# A minibinder for the sheet edge of a DUF1818 protein

The surface covered by this 68-residue minibinder consisted of an exposed β-strand edge, the adjoining face of the sheet and the surrounding loops of a DUF1818 domain-containing protein from Cyanophyceae. All structures and binding outcomes described here were computed, not measured.

Target sequence: MRVVEGPGWRLAVEAERQHWPVLIGGEGWAAEFTWREAALLRRCVLQLVGQLEGIADQLMADEAITLEVETPCPPGSLWVELEGHRAAWRLRFVLAPADGSRGLEGSWSEQASGPLVAALTHCEVLQRERGEVGPAR

Starting binder sequence: RTLKASATIAEEGDEPGIAVPLDGDPAALKDDDVVIELNVTYRGVEYTVTAKTVFDLVRELRRQIRSR

The predicted pose of the binder on its target:
């Protein structure tokens, strides 16, 4: 098991587990994720940070910004939001099942969001969507 | 001092997936003397788990479920 953490965030990968290998947490919450859920969350987060970086030179320091993405995460969807200012922003997400059985949301503080992004960037095992043997649908 | 937490359990795959959703004011977790208590009923069994972090609550609940 590999664990990386800091104030207000934690990312742990236990690759030997078949269905719930990733534990992600913020301040006051934590949840186990499938490979697919965690990889998609990573992808969405990095996409939003990339969007911010692409326009940061055009933002005044006091100009508020909200970026979001929603994508299918069968059997439901994943919504991720980046909100704040060019140099001080926070992340949150909602993982919403279509049938309402498992809902999950989480967020990170402004202080935790940057280090979390760095941890996701360096977590290359999550860079590709992975199927488990006998993937759950 | 003891704070209360809840858990959501997903019945998918070869074992349940555990989540401890955001609950209460997380600023209270900054005190080293604070522990968190989680009470959950899963398949008719009541589990009580304590830990200093929500991360450790998830891991300890999993350990207790596996021990049944």
């Amino acid at each position: 098991m590999r664990v990386v953490e800091g104030p207000g965030w934690r990312l742990a990968v236990e690759a030997e587990r078949q269905h719930w290998p990733v534990l992600i947490g913020g301040e006051g919450w934590a949840a186990e994720f499938t490979w697919r859920e965690a990889a998609l969350l990573r992808r969405c987060v990095l996409q939003l940070v990339g969007q911010l970086e692409g326009i940061a030179d055009q933002l005044m320091a006091d100009e508020a910004i909200t970026l979001e993405v929603e994508t299918p995460c069968p059997p439901g969807s994943l919504w991720v939001e980046l909100e704040g200012h060019r140099a001080a922003w926070r992340l949150r997400f909602v993982l919403a099942p279509a049938d309402g059985s498992r809902g999950l949301e989480g967020s990170w503080s402004e202080q935790a969001s940057g280090p979390l992004v760095a941890a996701l960037t360096h977590c290359e095992v999550l860079q590709r969507e992975r199927g488990e043997v006998g993937p759950a649908r | 001092r003891t704070l209360k937490a809840s858990a959501t359990i997903a019945e998918e795959g070869d074992e349940p997936g555990i989540a401890v959703p955001l609950d209460g004011d997380p600023a209270a977790l900054k005190d080293d003397d604070v522990v968190i208590e989680l009470n959950v009923t899963y398949r008719g069994v009541e589990y009580t788990v304590t830990a200093k972090t929500v991360f450790d609550l998830v891991r300890e609940l999993r350990r207790q479920i596996r021990s049944r």

In the starting design, the binder's second strand paired with the target's edge, with backbone hydrogen bonds from Ile18 to target Glu32 and from Val20 to target Ala30. Its second helix laid Val54, Phe55 and Val58 across the sheet and brought Arg62 and Arg66 near target Arg17. Each variant was made from, and compared with, the best design so far, called the current lead. All mutations were in the binder.

## The loop and the pairing strand

Glu12Thr/Ile18Asn ranked far worse than the starting design. Binder Glu12 had rested against target His19 and hydrogen-bonded through its backbone to target Trp20, while Ile18 had paired with the sheet edge. The variant could not be placed reliably on the target, so its contacts were unknown, and neither mutation could be blamed alone.

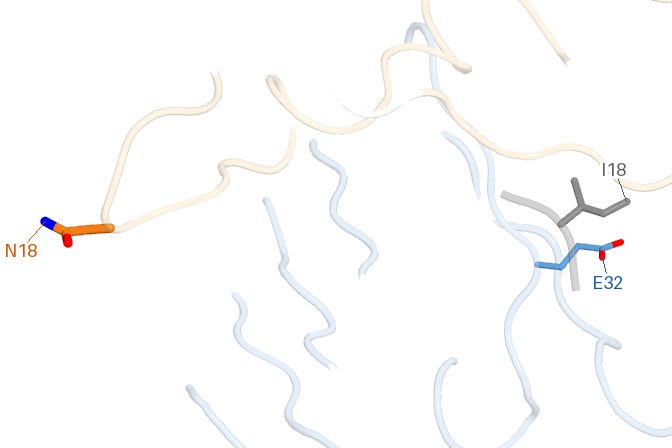
Ile18Asn near target Glu32, with the variant laid onto the earlier design's pose, the old side chain in gray, the new in orange and the target in blue. These views use one predicted model apiece and draw its polar contacts as dashes; a bond that most other predictions lack is treated as absent in the text.

Glu12Tyr underperformed in silico. The new ring lay against target Trp20 and Pro75, but the position's backbone hydrogen bond to Trp20 disappeared, as did a salt bridge from binder Glu15 to target Arg17. Accommodating the ring may have cost the loop more than it gained.

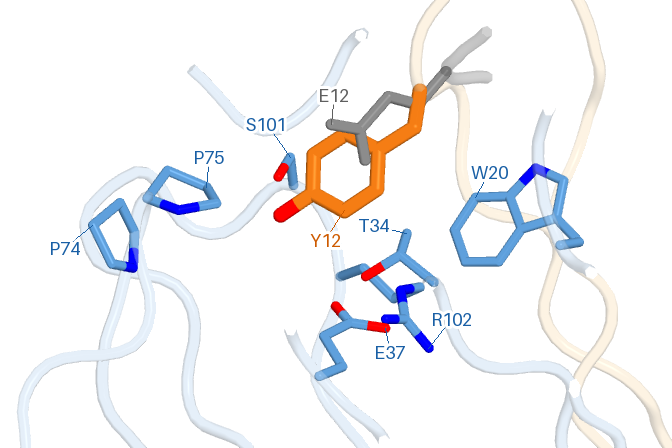
Glu12Tyr among target residues including Trp20, Pro75 and Arg102.

With Glu15Gly/Pro21Lys, the modelled interaction got stronger, and this variant became the current lead. Gly15 gave up the loop's bonds to target Arg17 and Trp20. In the strand, however, Lys21 settled against target Trp29, and binder Leu22 gained a backbone hydrogen bond to target Gly28. Proline restricts the backbone, so its removal plausibly let the pairing extend, although a more flexible loop could also have contributed.

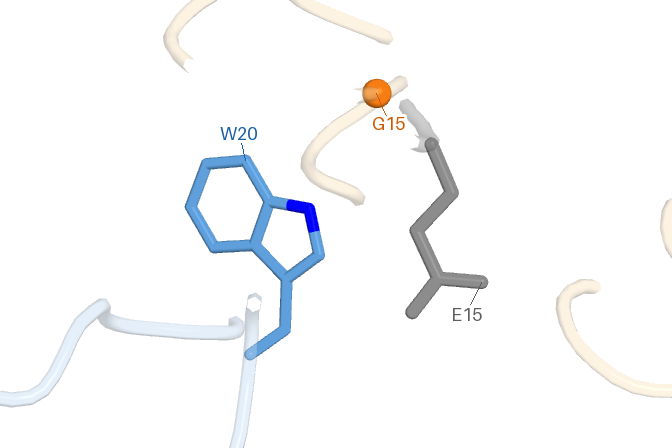
Glu15Gly beside target Trp20, with the old binder laid onto the new pose.

Thr50Val left the ranking essentially unchanged and was not kept. Neither side chain at this position in the fourth strand made a lasting contact with the target, which probably explained why exchanging a hydroxyl for a methyl group mattered little.

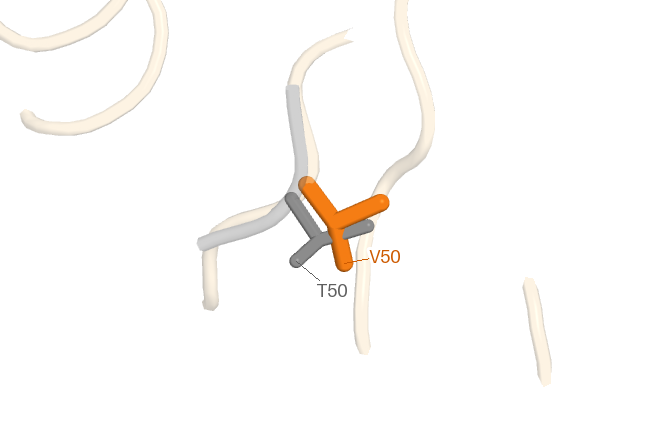
Thr50Val, with no target residue near enough to draw.

## The sheet edge around target Ala30 and Glu32

Ile18Leu performed on a par with the current lead in silico, and isoleucine stayed. Leucine preserved the backbone hydrogen bonds and the packing with target Glu32. Binder Gly17 also gained a backbone bond to that residue, while Val54 lost contact with target Ala30. An added hydrogen bond therefore did not guarantee a better rank.

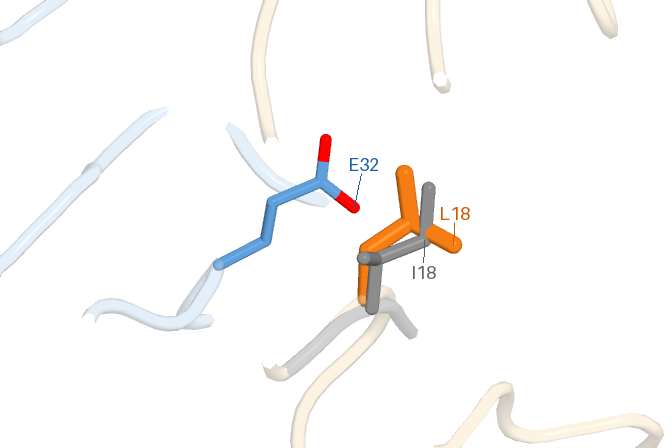
Ile18Leu next to target Glu32.

Ala19Gly/Arg62Met was predicted to weaken binding. Binder Ala19 had packed against target Ala31, and Arg62 had formed a salt bridge with target Glu32; their replacements only grazed the surface. Methionine removed a positive charge near target Arg17, but this apparently did not make up for the losses. Glycine is also a poor strand former, so either mutation could have been responsible.

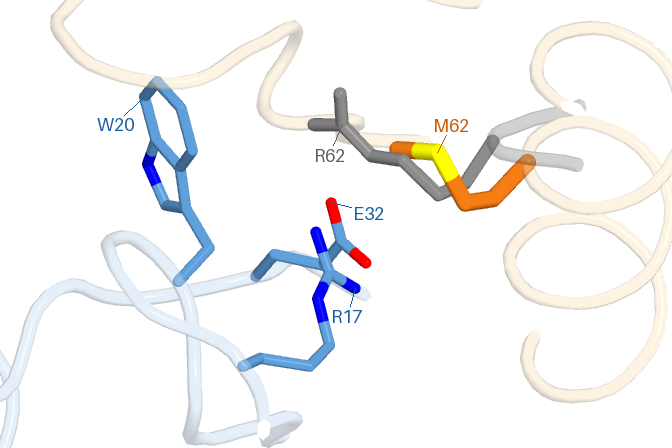
Arg62Met with target Arg17, Trp20 and Glu32.

By the model, Asp14Gly/Ile18Glu was much less likely to bind. Loop position 14 hardly met the target before or after. Glu18 kept its backbone pairing but put a negative charge beside target Glu32, and binder Ala19 and Leu22 lost their packing against target Ala31 and Gly28. Charge repulsion was the likelier cause, though no variant isolated it.

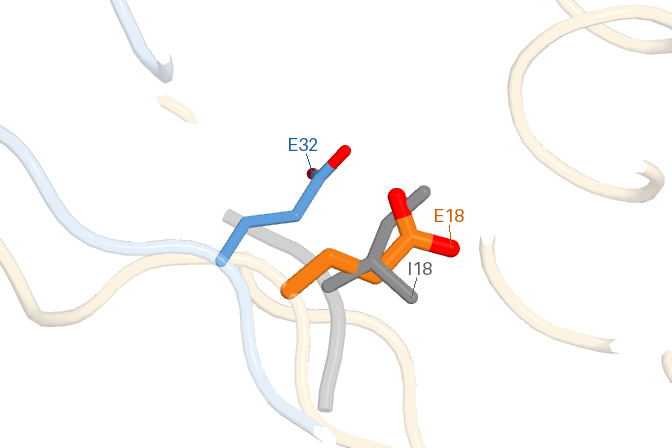
Ile18Glu alongside target Glu32.

Val20Tyr ranked worse than the current lead. The backbone bond to target Ala30 survived, but binder Val58 lost its contacts with target Ala30 and Glu32. The bulky ring may have nudged the helix away from the sheet, outweighing new contacts by binder Ala10 and Glu12.

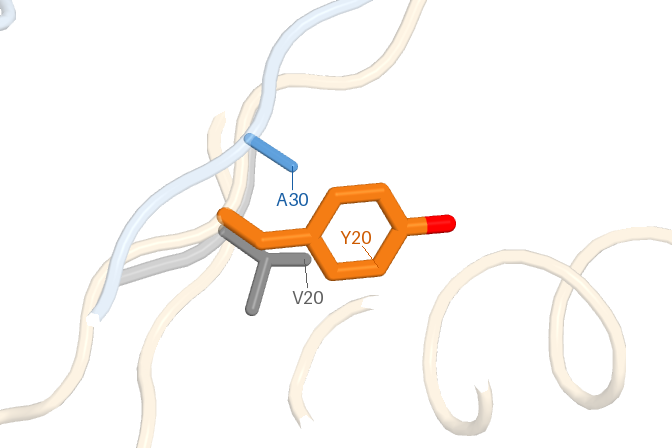
Val20Tyr at target Ala30.

Thr8Ser made no appreciable difference to predicted binding and was set aside. Neither residue at this first-strand position engaged the target steadily. Elsewhere, binder Arg59 gained a salt bridge with target Glu14 but also approached the like-charged target Arg17.

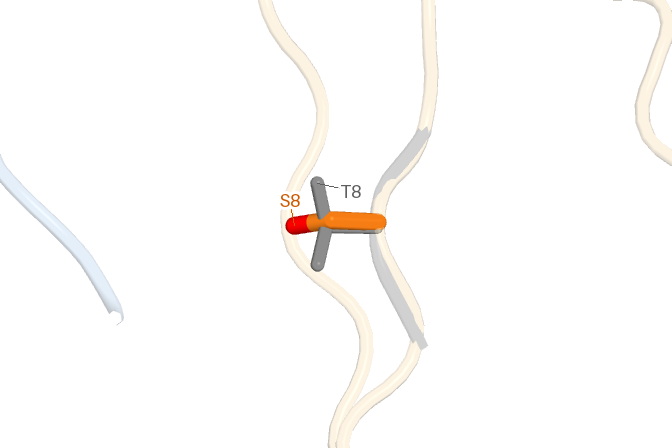
Thr8Ser, with no target residue within drawing distance.

Ile18Thr ranked about level with the current lead and was not adopted. Threonine retained the backbone bonds and packing with target Glu32 and added a hydrogen bond to it. Taken with the leucine result, this suggested that position 18 did not need a large hydrophobic side chain, provided that those contacts were preserved.

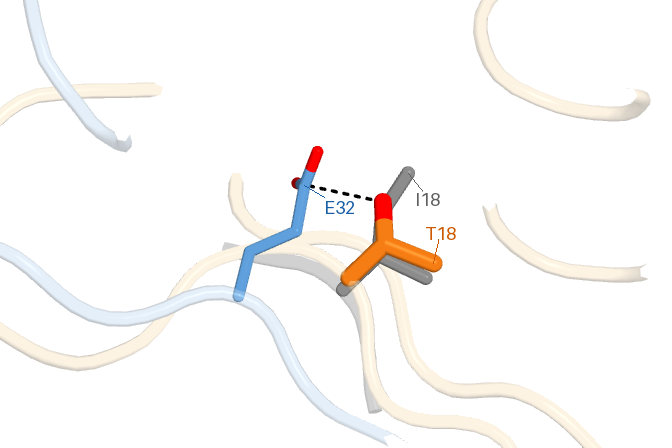
Ile18Thr beside target Glu32.

## The sheet face and its margins

Phe55Asp left the modelled interaction about as strong as before, and phenylalanine was retained. The ring had lain against target Arg10 and Leu23. Aspartate lost the leucine contact but formed a salt bridge with Arg10, so electrostatic attraction may have compensated for the missing hydrophobic packing.

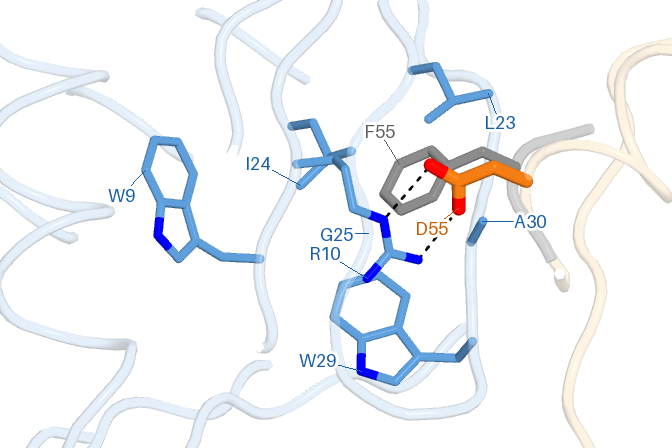
Phe55Asp among target residues including Arg10, Leu23 and Trp29.

Leu22Pro/Val58Ser underperformed severely in silico. Binder Leu22 had hydrogen-bonded to the backbone of target Gly28, and Val58 had covered target Leu23, Ala30 and Glu32. No dependable bound structure emerged for the variant. Proline lacks the amide hydrogen used in strand pairing, and serine is small and polar for a largely nonpolar patch, so either or both could have done the damage.

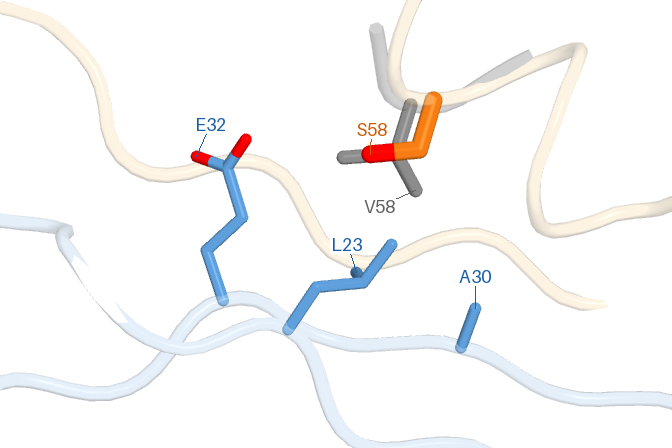
Val58Ser with target Leu23, Ala30 and Glu32.

The modelled interaction got weaker with Leu29Arg. This position in the binder's first helix merely brushed target Gly28 as leucine and target Glu27 as arginine. The contacts did not explain the decline.

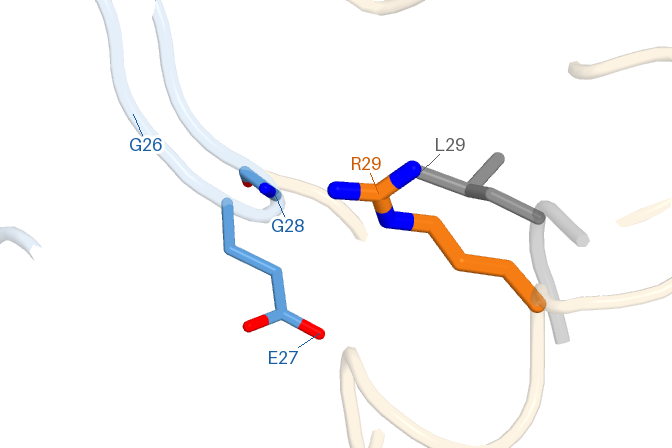
Leu29Arg near target Gly26, Glu27 and Gly28.

Lys21Thr was about as likely to bind as the current lead, by the model, and lysine stayed. Threonine gave up the packing against target Trp29 at no evident cost. That contact was therefore unlikely to have been the main source of the earlier gain from Glu15Gly/Pro21Lys.

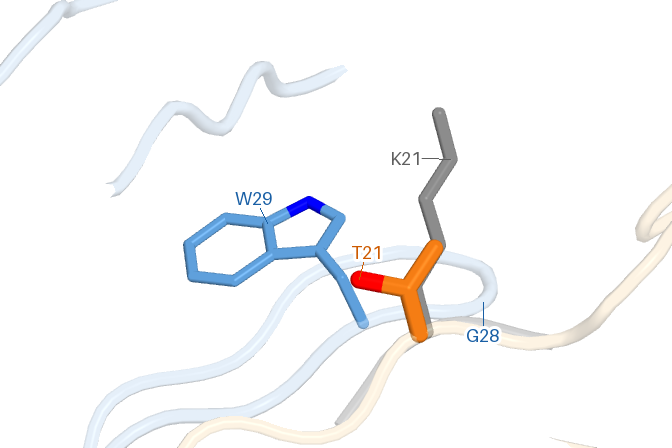
Lys21Thr next to target Gly28 and Trp29.

Gly17Met had a neutral effect on predicted binding and was not carried forward. Glycine had scarcely reached target Trp20 and Glu32, whereas methionine packed against both from the second strand. The contacts alone did not show why this brought no benefit.

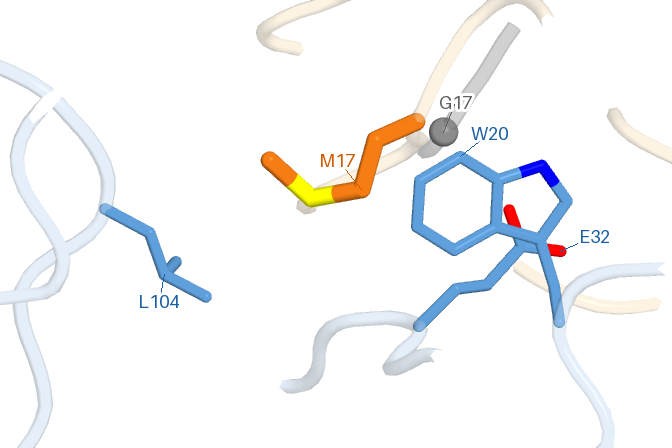
Gly17Met with target Trp20, Glu32 and Leu104.

## The second helix and the target's arginines

Arg66Glu was predicted to strengthen binding, and the variant became the current lead. Binder Arg66 had held a positive charge close to target Arg17, whereas glutamate formed a salt bridge with it. No other contact changed, so turning repulsion into attraction was the probable explanation.

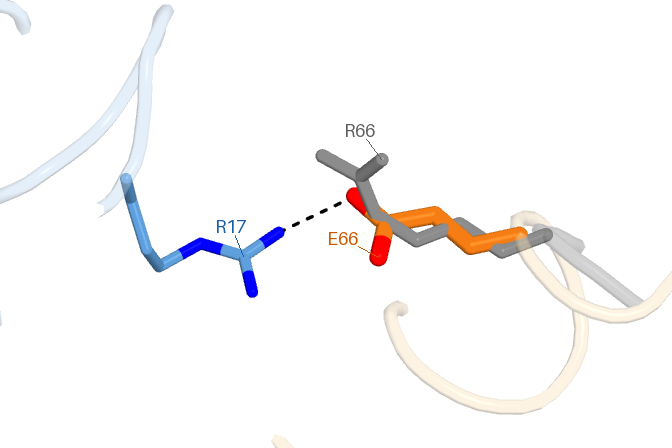
Arg66Glu facing target Arg17.

Phe55Tyr/Glu66Asp ranked about the same as this new lead and was not kept. Tyr55 maintained the packing against target Arg10 and Leu23, extended it to Gly25 and Ala30, and hydrogen-bonded to the backbone of target Gly26. The shorter Asp66, however, lost the salt bridge with target Arg17. A gain and a loss may have cancelled, but the mutations were not tested separately.

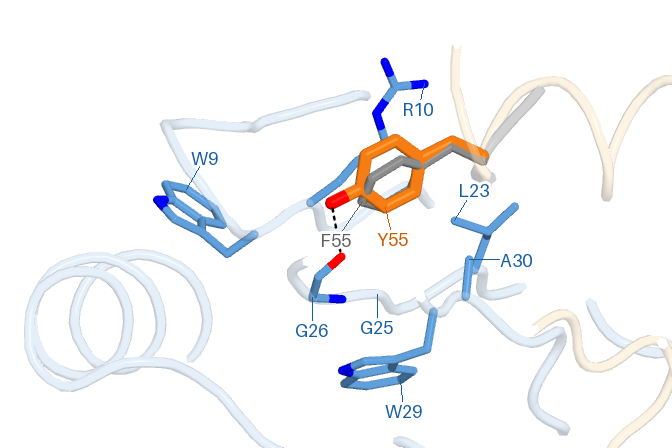
Phe55Tyr among target residues including Arg10, Leu23, Gly25, Gly26 and Ala30.

## The interface as a whole

The best design overall carried Glu15Gly/Pro21Lys/Arg66Glu. It ranked far better than the starting design, and its interface was predicted with confidence.

Final binder sequence: RTLKASATIAEEGDGPGIAVKLDGDPAALKDDDVVIELNVTYRGVEYTVTAKTVFDLVRELRRQIESR

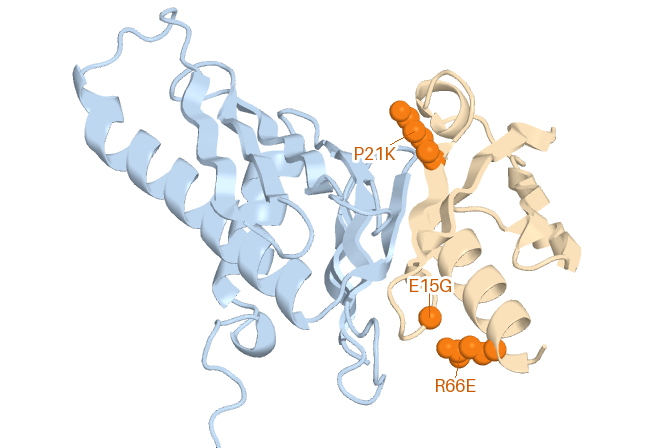
The final complex, with the target in pale blue, the binder in pale orange and the side chains that differ from the start as orange spheres.

The predictions favored a binder strand paired along the target's edge, with the backbones of positions 18, 20 and 22 bonded to target Glu32, Ala30 and Gly28. Position 18 accepted isoleucine, leucine or threonine, and position 20 preferred compact valine to tyrosine. With glycine at 15, either lysine or threonine served at 21.

Over the sheet face, the favored design used nonpolar Val54 and Val58 to cover the patch around target Ala30, while position 55 could meet target Arg10 with either an aromatic ring or an acidic group. Complementary charges surrounded this patch: binder Asp56 paired with target Arg10, Arg59 with target Glu14, Arg62 with target Glu32, and Glu66 with target Arg17.

The predictions argued against arginine at binder positions 29 and 66 and tyrosine at 12 and 20. On the less certain evidence of double mutations, they also discouraged asparagine or glutamate at 18, glycine at 19, proline at 22, serine at 58 and loss of the salt bridge at 62.